Substitutions in a minibinder against a DUF1573 domain-containing protein

The starting design was a helical minibinder of 91 residues, set against the strands and an adjoining loop of a DUF1573 domain-containing protein from a Saprospiraceae bacterium. All structures and binding outcomes described here were computed rather than measured.

Target sequence: MKWILYVVIIFAACNGKSDTTDTGDLPRPDIKPVLKVESAPSATQTSQPEAGSAPEIRFEKTRYSFGEIYHADKVHHEFHFTNTGDSNLEIKAVKASCGCTTPTFSTLPVPPGEKGTIGVTYNSVGKQGTQKATIRVSTNDPVQPEIRLYLSGRVLVKPLDEKN

Starting binder sequence: GFVIEGFTEKEIYEILLQIGNGAGLDYYYLYYSEDKEELRAQLAKIKDYVEFRKEVVEEFKAEGDEENAEYQTEQVALMERFIAKIEAKLN

In silico complex, binder last:
């Protein structure tokens, strides 16, 4: 079925453009000390023991709560990660535990030390009450070939046309 | 509407939503494909997705989250019925 392949390819290609976003929102104060380790040229220019030539994915946060929203609202959230390893990191696939949750991701490799995102759009149409979604991220990180991200919140039903 | 023997229209919509992640119409036409090699390839992807969903069921059970475990279990069962339908077509 060629248009099924077309949809898959376009979906992956569209996700590849998300890596062009470089917002100045850098919530990584605990990462700054890690950058100072480079002043000791430990990864490439020192006699430090090398990590194997492998990527390592590290998320800033693996859980996000969208709080309370009304039925039919959409929520968009980005999970931010860094490649803390020594070779290119690749996101092979991203799957969600609900069809109401659409993941987006870059197909471009993420070089050592660089950052990336996994976008998630949650559509609350037809939902109410407590909602939880699990996102499986498959990577070429040999220690963490699959990582779980979690989205949660509550969907409220808007008051009916009771007024007055 | 959508028609697959042995399924209600609501069930078909739910399957396509879960598997298709917004591209559900493509998976509906997949069921009617005469290309058995393509159908087998897509079936393998659907099976992998369902195995992931089964893992989510077990995670919710381990957390004691009965409501979400039940939801996931129902969705797995529905998708497994669809897998069985595709498998019967391939035989």
């Amino acid at each position: 079925m060629k248009w099924i392949l077309y949809v898959v390819i376009i979906f992956a290609a569209c996700n590849g453009k998300s890596d062009t976003t470089d917002t100045g929102d850098l919530p990584r104060p605990d990462i700054k000390p890690v950058l100072k380790v480079e002043s000791a040229p430990s990864a490439t220019q020192t006699s430090q023991p090398e990590a194997g030539s492998a990527p390592e994915i590290r998320f800033e946060k693996t859980r996000y709560s969208f709080g309370e929203i009304y039925h039919a609202d959409k929520v968009h959230h980005e999970f931010h990660f860094t490649n803390t390893g020594d070779s290119n990191l690749e996101i092979k696939a991203v799957k969600a535990s609900c069809g109401c949750t659409t993941p987006t991701f870059s197909t471009l490799p993420v070089p050592p030390g660089e950052k990336g995102t996994i976008g998630v759009t949650y559509n609350s149409v037809g939902k109410q009450g407590t909602q939880k979604a699990t996102i499986r991220v498959s990577t070429n990180d040999p220690v963490q070939p699959e990582i779980r991200l979690y989205l949660s919140g509550r969907v409220l039903v808007k008051p009916l046309d009771e007024k007055n | 509407g959508f028609v697959i023997e042995g399924f209600t229209e609501k069930e078909i919509y739910e399957i396509l939503l879960q598997i298709g992640n917004g591209a559900g119409l493509d998976y509906y036409y997949l069921y009617y494909s005469e290309d058995k090699e393509e159908l087998r390839a897509q079936l393998a992807k659907i099976k992998d997705y369902v195995e992931f969903r089964k893992e989510v069921v077990e995670e919710f059970k381990a957390e004691g989250d009965e409501e979400n475990a039940e939801y996931q279990t129902e969705q797995v069962a529905l998708m497994e019925r669809f897998i069985a339908k595709i498998e019967a077509k391939l035989n």

Binder helix 3 supplied most of the interface. Its Phe52 lay across target Lys95, Ala96, Ser97, Thr134, Arg136 and Arg148, with Val56 against target Ser97 and Thr134, and Phe60 against target Lys132. Binder Gln18, Tyr49, Arg53 and Gln72 hydrogen-bonded to the target backbone between Ala96 and Gly99. Salt bridges joined binder Asp48 to target Arg136, binder Glu55 and Glu59 to target Arg148, and binder Asp65 to target Lys132. Each trial altered the best binder so far, called the current lead.

In trial 1, following Q72M, the binder was predicted to bind much less tightly than the starting design. Gln72, in binder helix 4, had hydrogen-bonded to the backbone of target Ser97, and the variant could not be placed reliably. Methionine is similar in size but lacks the amide, which suggested that the polar group mattered here.

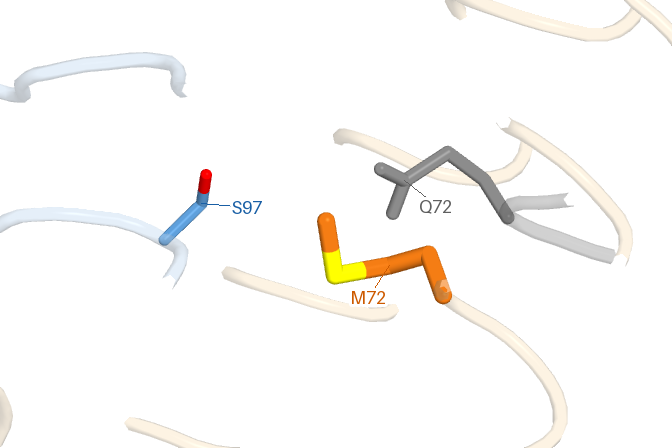
Q72M beside target Ser97, with the old side chain in gray, the new one in orange and the target in blue. These views use one predicted model apiece and draw its polar contacts as dashes; a bond that most other predictions lack is treated as absent in the text.

Carrying D48G+V56I in trial 2, the binder formed a far weaker modelled interaction than the current lead. In binder helix 3, Asp48 had paired with target Arg136, and Val56 had rested on target Ser97 and Thr134. No dependable binding mode remained. Glycine removes the charge and tends to destabilize helices, while isoleucine adds bulk, so either could have been responsible.

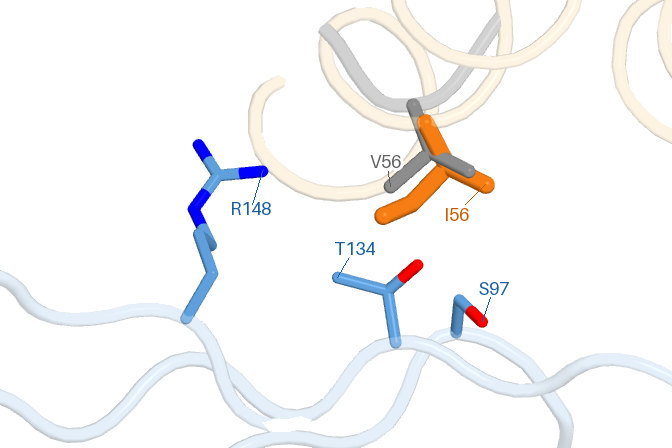
V56I, superimposed on the earlier pose, with target Ser97, Thr134 and Arg148.

Introduced into the current lead in trial 3, Q18F produced a large loss in predicted binding. Gln18, in binder helix 1, had hydrogen-bonded to the backbone of target Gly99, and without it the binder's position became uncertain. A phenyl ring cannot make that bond and probably suited the exposed loop backbone poorly.

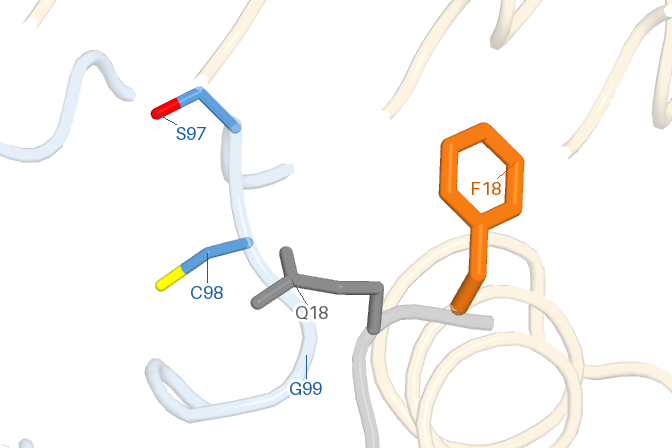
Q18F near target Ser97, Cys98 and Gly99.

With Y49F+E59D+F60Y in trial 4, computed binding suffered severely. Along binder helix 3, Tyr49 had contacted target Lys95 and hydrogen-bonded to the Ala96 backbone, Glu59 had paired with target Arg148, and Phe60 had leaned on target Lys132. The variant had no well-defined placement. Removal of the Tyr49 hydroxyl and shortening of the acid were plausible causes, but the three substitutions were not separated in this trial.

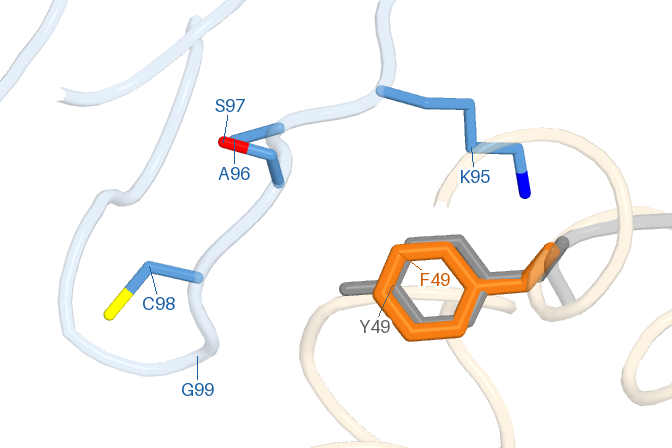
Y49F, overlaid on the earlier pose, alongside target residues Lys95 to Gly99.

In trial 5, predicted binding with L30F+R53W worsened. Binder Leu30, in helix 2, had made no consistent target contact, whereas Arg53, in helix 3, had lain against target Ser97 and hydrogen-bonded to its backbone. The new complex was not modelled with confidence. A rigid indole may have been unable to reproduce the reach of arginine, although an effect of L30F could not be excluded.

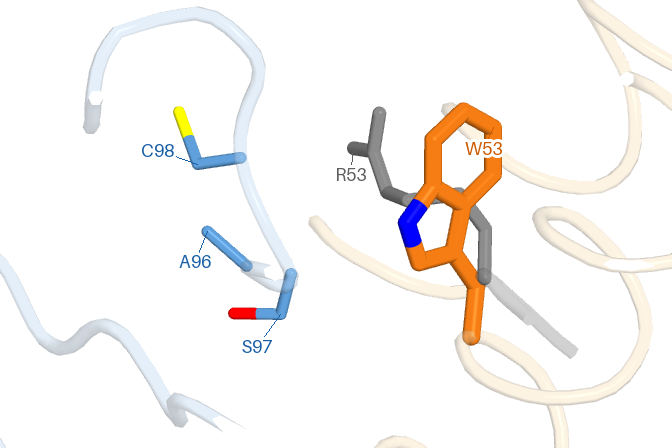
R53W with target Ala96, Ser97 and Cys98.

In the Y29L+V56Y variant of trial 6, the modelled association was far weaker than in the current lead. Binder Tyr29, in helix 2, had no persistent partner on the target, but binder Val56 had sat against target Ser97 and Thr134. No convincing pose emerged, perhaps because tyrosine was too large for that space, though Y29L may also have disturbed the binder.

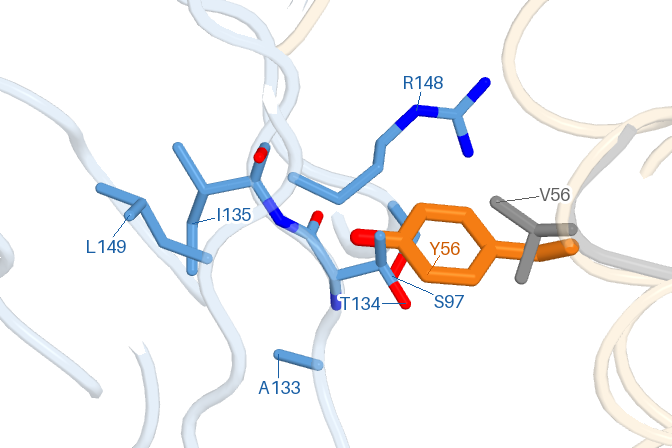
V56Y, placed on the earlier pose, among target residues including Ser97, Thr134 and Arg148.

Following F60Y alone in trial 7, the binder was predicted to bind more tightly. This helix 3 residue kept its ring against target Lys132 and added a hydrogen bond to that residue's backbone, presumably through the new hydroxyl. The binder also moved, bringing its Asn68 into a hydrogen bond with the backbone of target Thr130 and its Tyr71 against target Cys98. The variant became the current lead, and the result implied that the loss in trial 4 had involved Y49F, E59D or both.

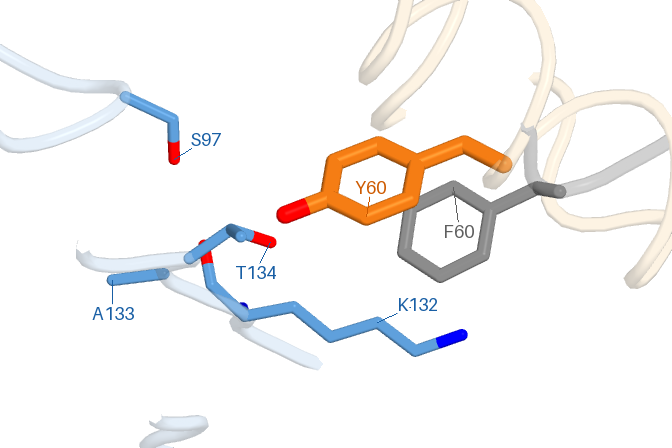
F60Y with target Ser97, Lys132, Ala133 and Thr134.

Carrying G22P+V56I+Q72I in trial 8, the binder made a much weaker predicted interaction than the current lead. Gly22, in binder helix 1, had shared a main-chain hydrogen bond with target Ala96, and binder Val56 and Gln72 had both met target Ser97. The variant could not be positioned with any certainty. Proline lacks a backbone NH and isoleucine lacks the glutamine amide, so both hydrogen bonds were at risk, but no single cause was isolated.

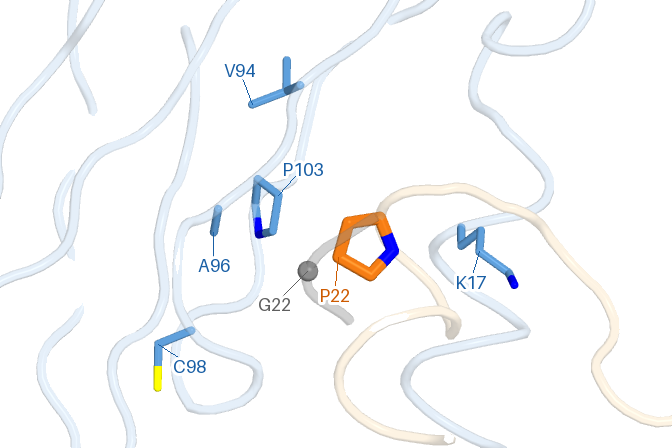
G22P, superimposed on the earlier pose, near target Val94, Ala96, Cys98 and Pro103.

Introduced in trial 9, L17M+A23G produced a gain in computed binding. Both positions lay in binder helix 1 and kept their roles: Met17 rested on target Gly99, and the Gly23 backbone hydrogen-bonded to target Lys95. The pose changed, and binder Asn68 lost its bond to target Thr130. These contacts did not explain the gain, and the two substitutions were carried forward together.

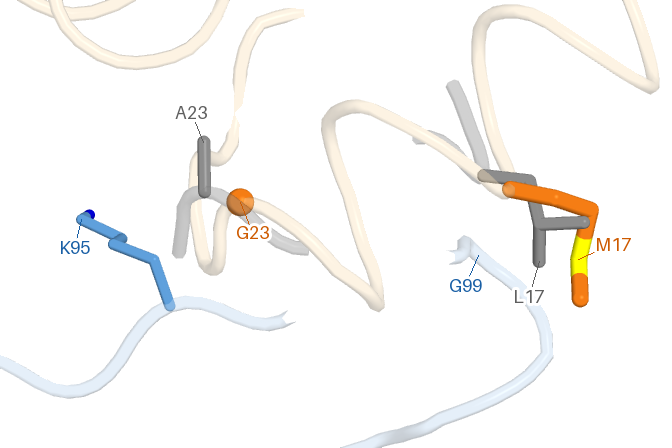
L17M and A23G with target Lys95 and Gly99.

With Y29K+A41K in trial 10, predicted binding suffered greatly. Neither binder position, in helices 2 and 3 respectively, touched the target consistently before or after. Nevertheless, the binder shifted, and its Gln18 and Asn21 lost their hydrogen bonds to the backbone of target Gly99. The effect appeared indirect, possibly arising from altered packing within the binder or from added positive charge approaching a basic site.

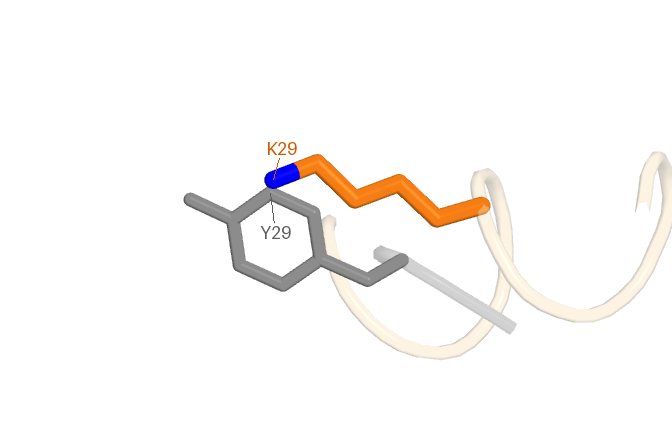
Y29K, with no target residue near enough to be drawn.

In trial 11, modelled binding with D48E+Q72L worsened sharply. Binder Glu48 kept the salt bridge to target Arg136 and added one to Lys95, but binder Leu72 only grazed target Ser97, where glutamine had made a hydrogen bond. The bonds from binder Gln18 to target Gly99 and from binder Gly23 to target Lys95 also disappeared. Together with trial 1, this pointed to the missing amide as the likelier cause, which an extra salt bridge apparently did not offset.

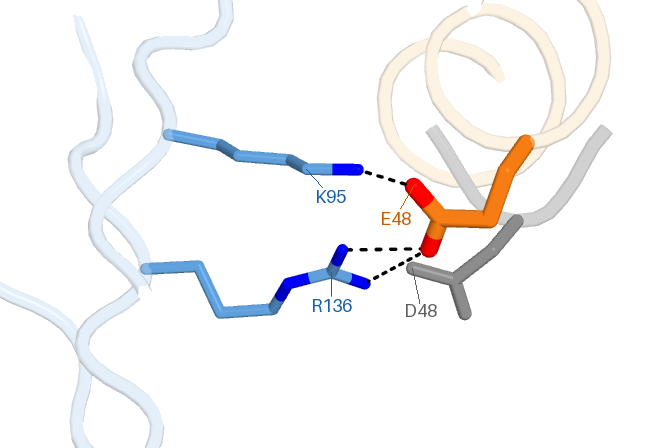
D48E with target Lys95 and Arg136.

In the I15V+L25I variant of trial 12, the predicted association was about as strong as in the current lead. Binder position 15, in helix 1, still made no regular target contact, and loop position 25 merely brushed target Lys95 with either side chain. A change in pose and the loss of a hydrogen bond from binder Glu59 to target Tyr150 had little net effect. Neither conservative substitution was kept.

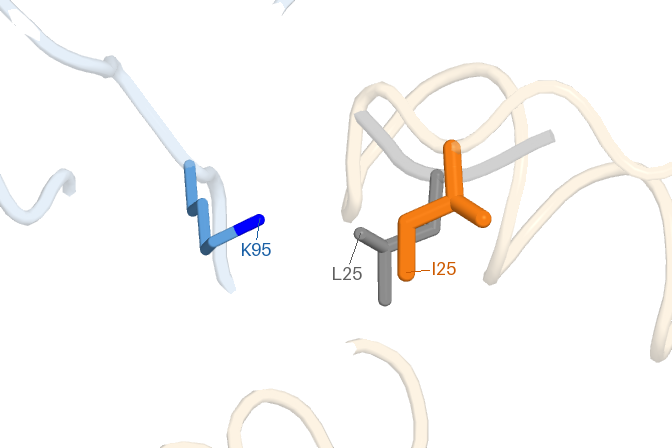
L25I beside target Lys95.

Following I4L+A41K+N68L in trial 13, the binder was expected to bind more tightly. In binder helix 4, Asn68 had only skimmed target Thr130 and Lys132, whereas Leu68 settled against both and against Gln131, probably using the nonpolar parts of these polar residues. Binder Leu4 and Lys41 made no sustained target contact. Elsewhere, binder Tyr27 met target Ile10, binder Asp65 pressed against target Lys132, and binder Tyr60 recovered its bond to the Lys132 backbone, while the bond from binder Glu59 to target Tyr150 was lost. N68L offered the most direct explanation but was not tested alone. All three substitutions were carried forward, and the tolerance of A41K here cast suspicion on Y29K in trial 10.

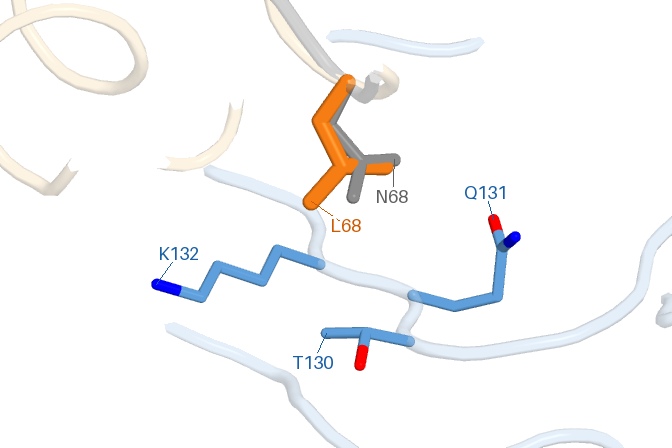
N68L with target Thr130, Gln131 and Lys132, the previous binder overlaid on the new pose.

Carrying L25I alone in trial 14, the binder formed a computed interaction that roughly matched that of the current lead. Although the pose moved, this binder loop residue again stayed at the fringe of target Lys95, where a change in branching presumably mattered little. The substitution was not retained.

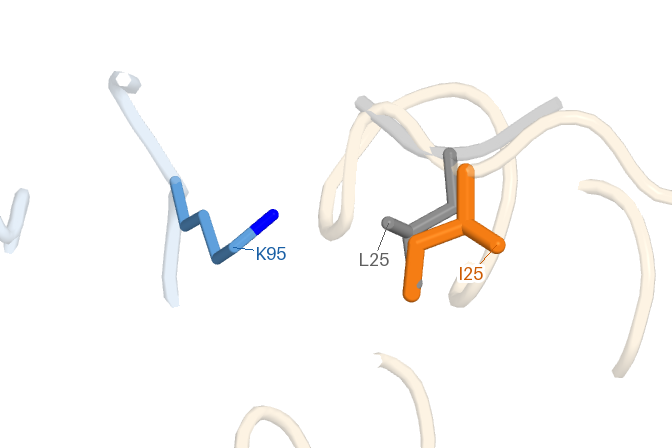
L25I near target Lys95, the previous binder superimposed on the new pose.

Introduced into the current lead in trial 15, F52Q produced a large loss in predicted binding. Phe52, in binder helix 3, had spanned the target surface from Lys95, Ala96 and Ser97 to Thr134, Arg136 and Arg148, and no reliable complex was obtained without it. The smaller, polar glutamine probably could not replace a flat ring lying among long lysine and arginine side chains.

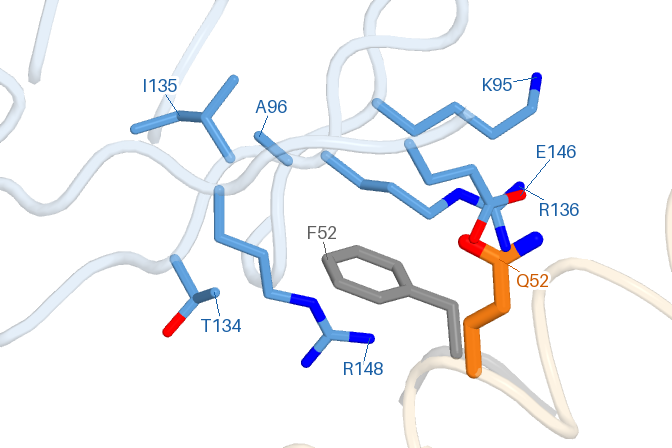
F52Q, laid over the earlier pose, among target residues including Lys95, Thr134, Arg136 and Arg148.

The best design was that of trial 13, which carried I4L+L17M+A23G+A41K+F60Y+N68L. Its interface was modelled with confidence, and its predicted binding was far better than that of the starting design.

Final binder sequence: GFVLEGFTEKEIYEILMQIGNGGGLDYYYLYYSEDKEELRKQLAKIKDYVEFRKEVVEEYKAEGDEELAEYQTEQVALMERFIAKIEAKLN

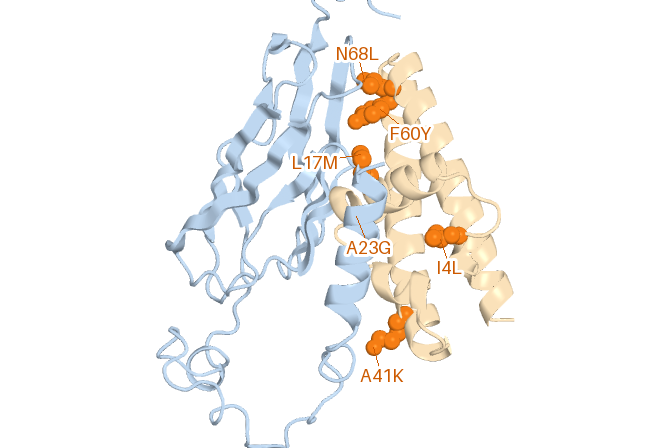
The final complex, with the target in pale blue, the binder in pale orange and the side chains that differ from the start as orange spheres.

Overall, the predictions favored an aromatic residue at binder position 52, surrounded by groups that hydrogen-bond to the target backbone. Single substitutions supported Phe52, the amides of Gln18 and Gln72 facing target Gly99 and Ser97, and Tyr60 facing target Lys132. Combined substitutions gave less direct support for keeping binder Gly22, Tyr49, Arg53 and a compact Val56, and for adopting Met17, Gly23 and a nonpolar Leu68. In the best model, acidic binder residues at positions 48, 55, 63 and 65 complemented target Arg136, Arg148 and Lys132. The predictions disfavored exchanging the side chains that bond to the target's Ala96 to Gly99 backbone for hydrophobic ones, or replacing the central ring with a polar amide. Less certainly, they also disfavored extra bulk at binder position 56, proline at 22 and the replacement of Tyr29.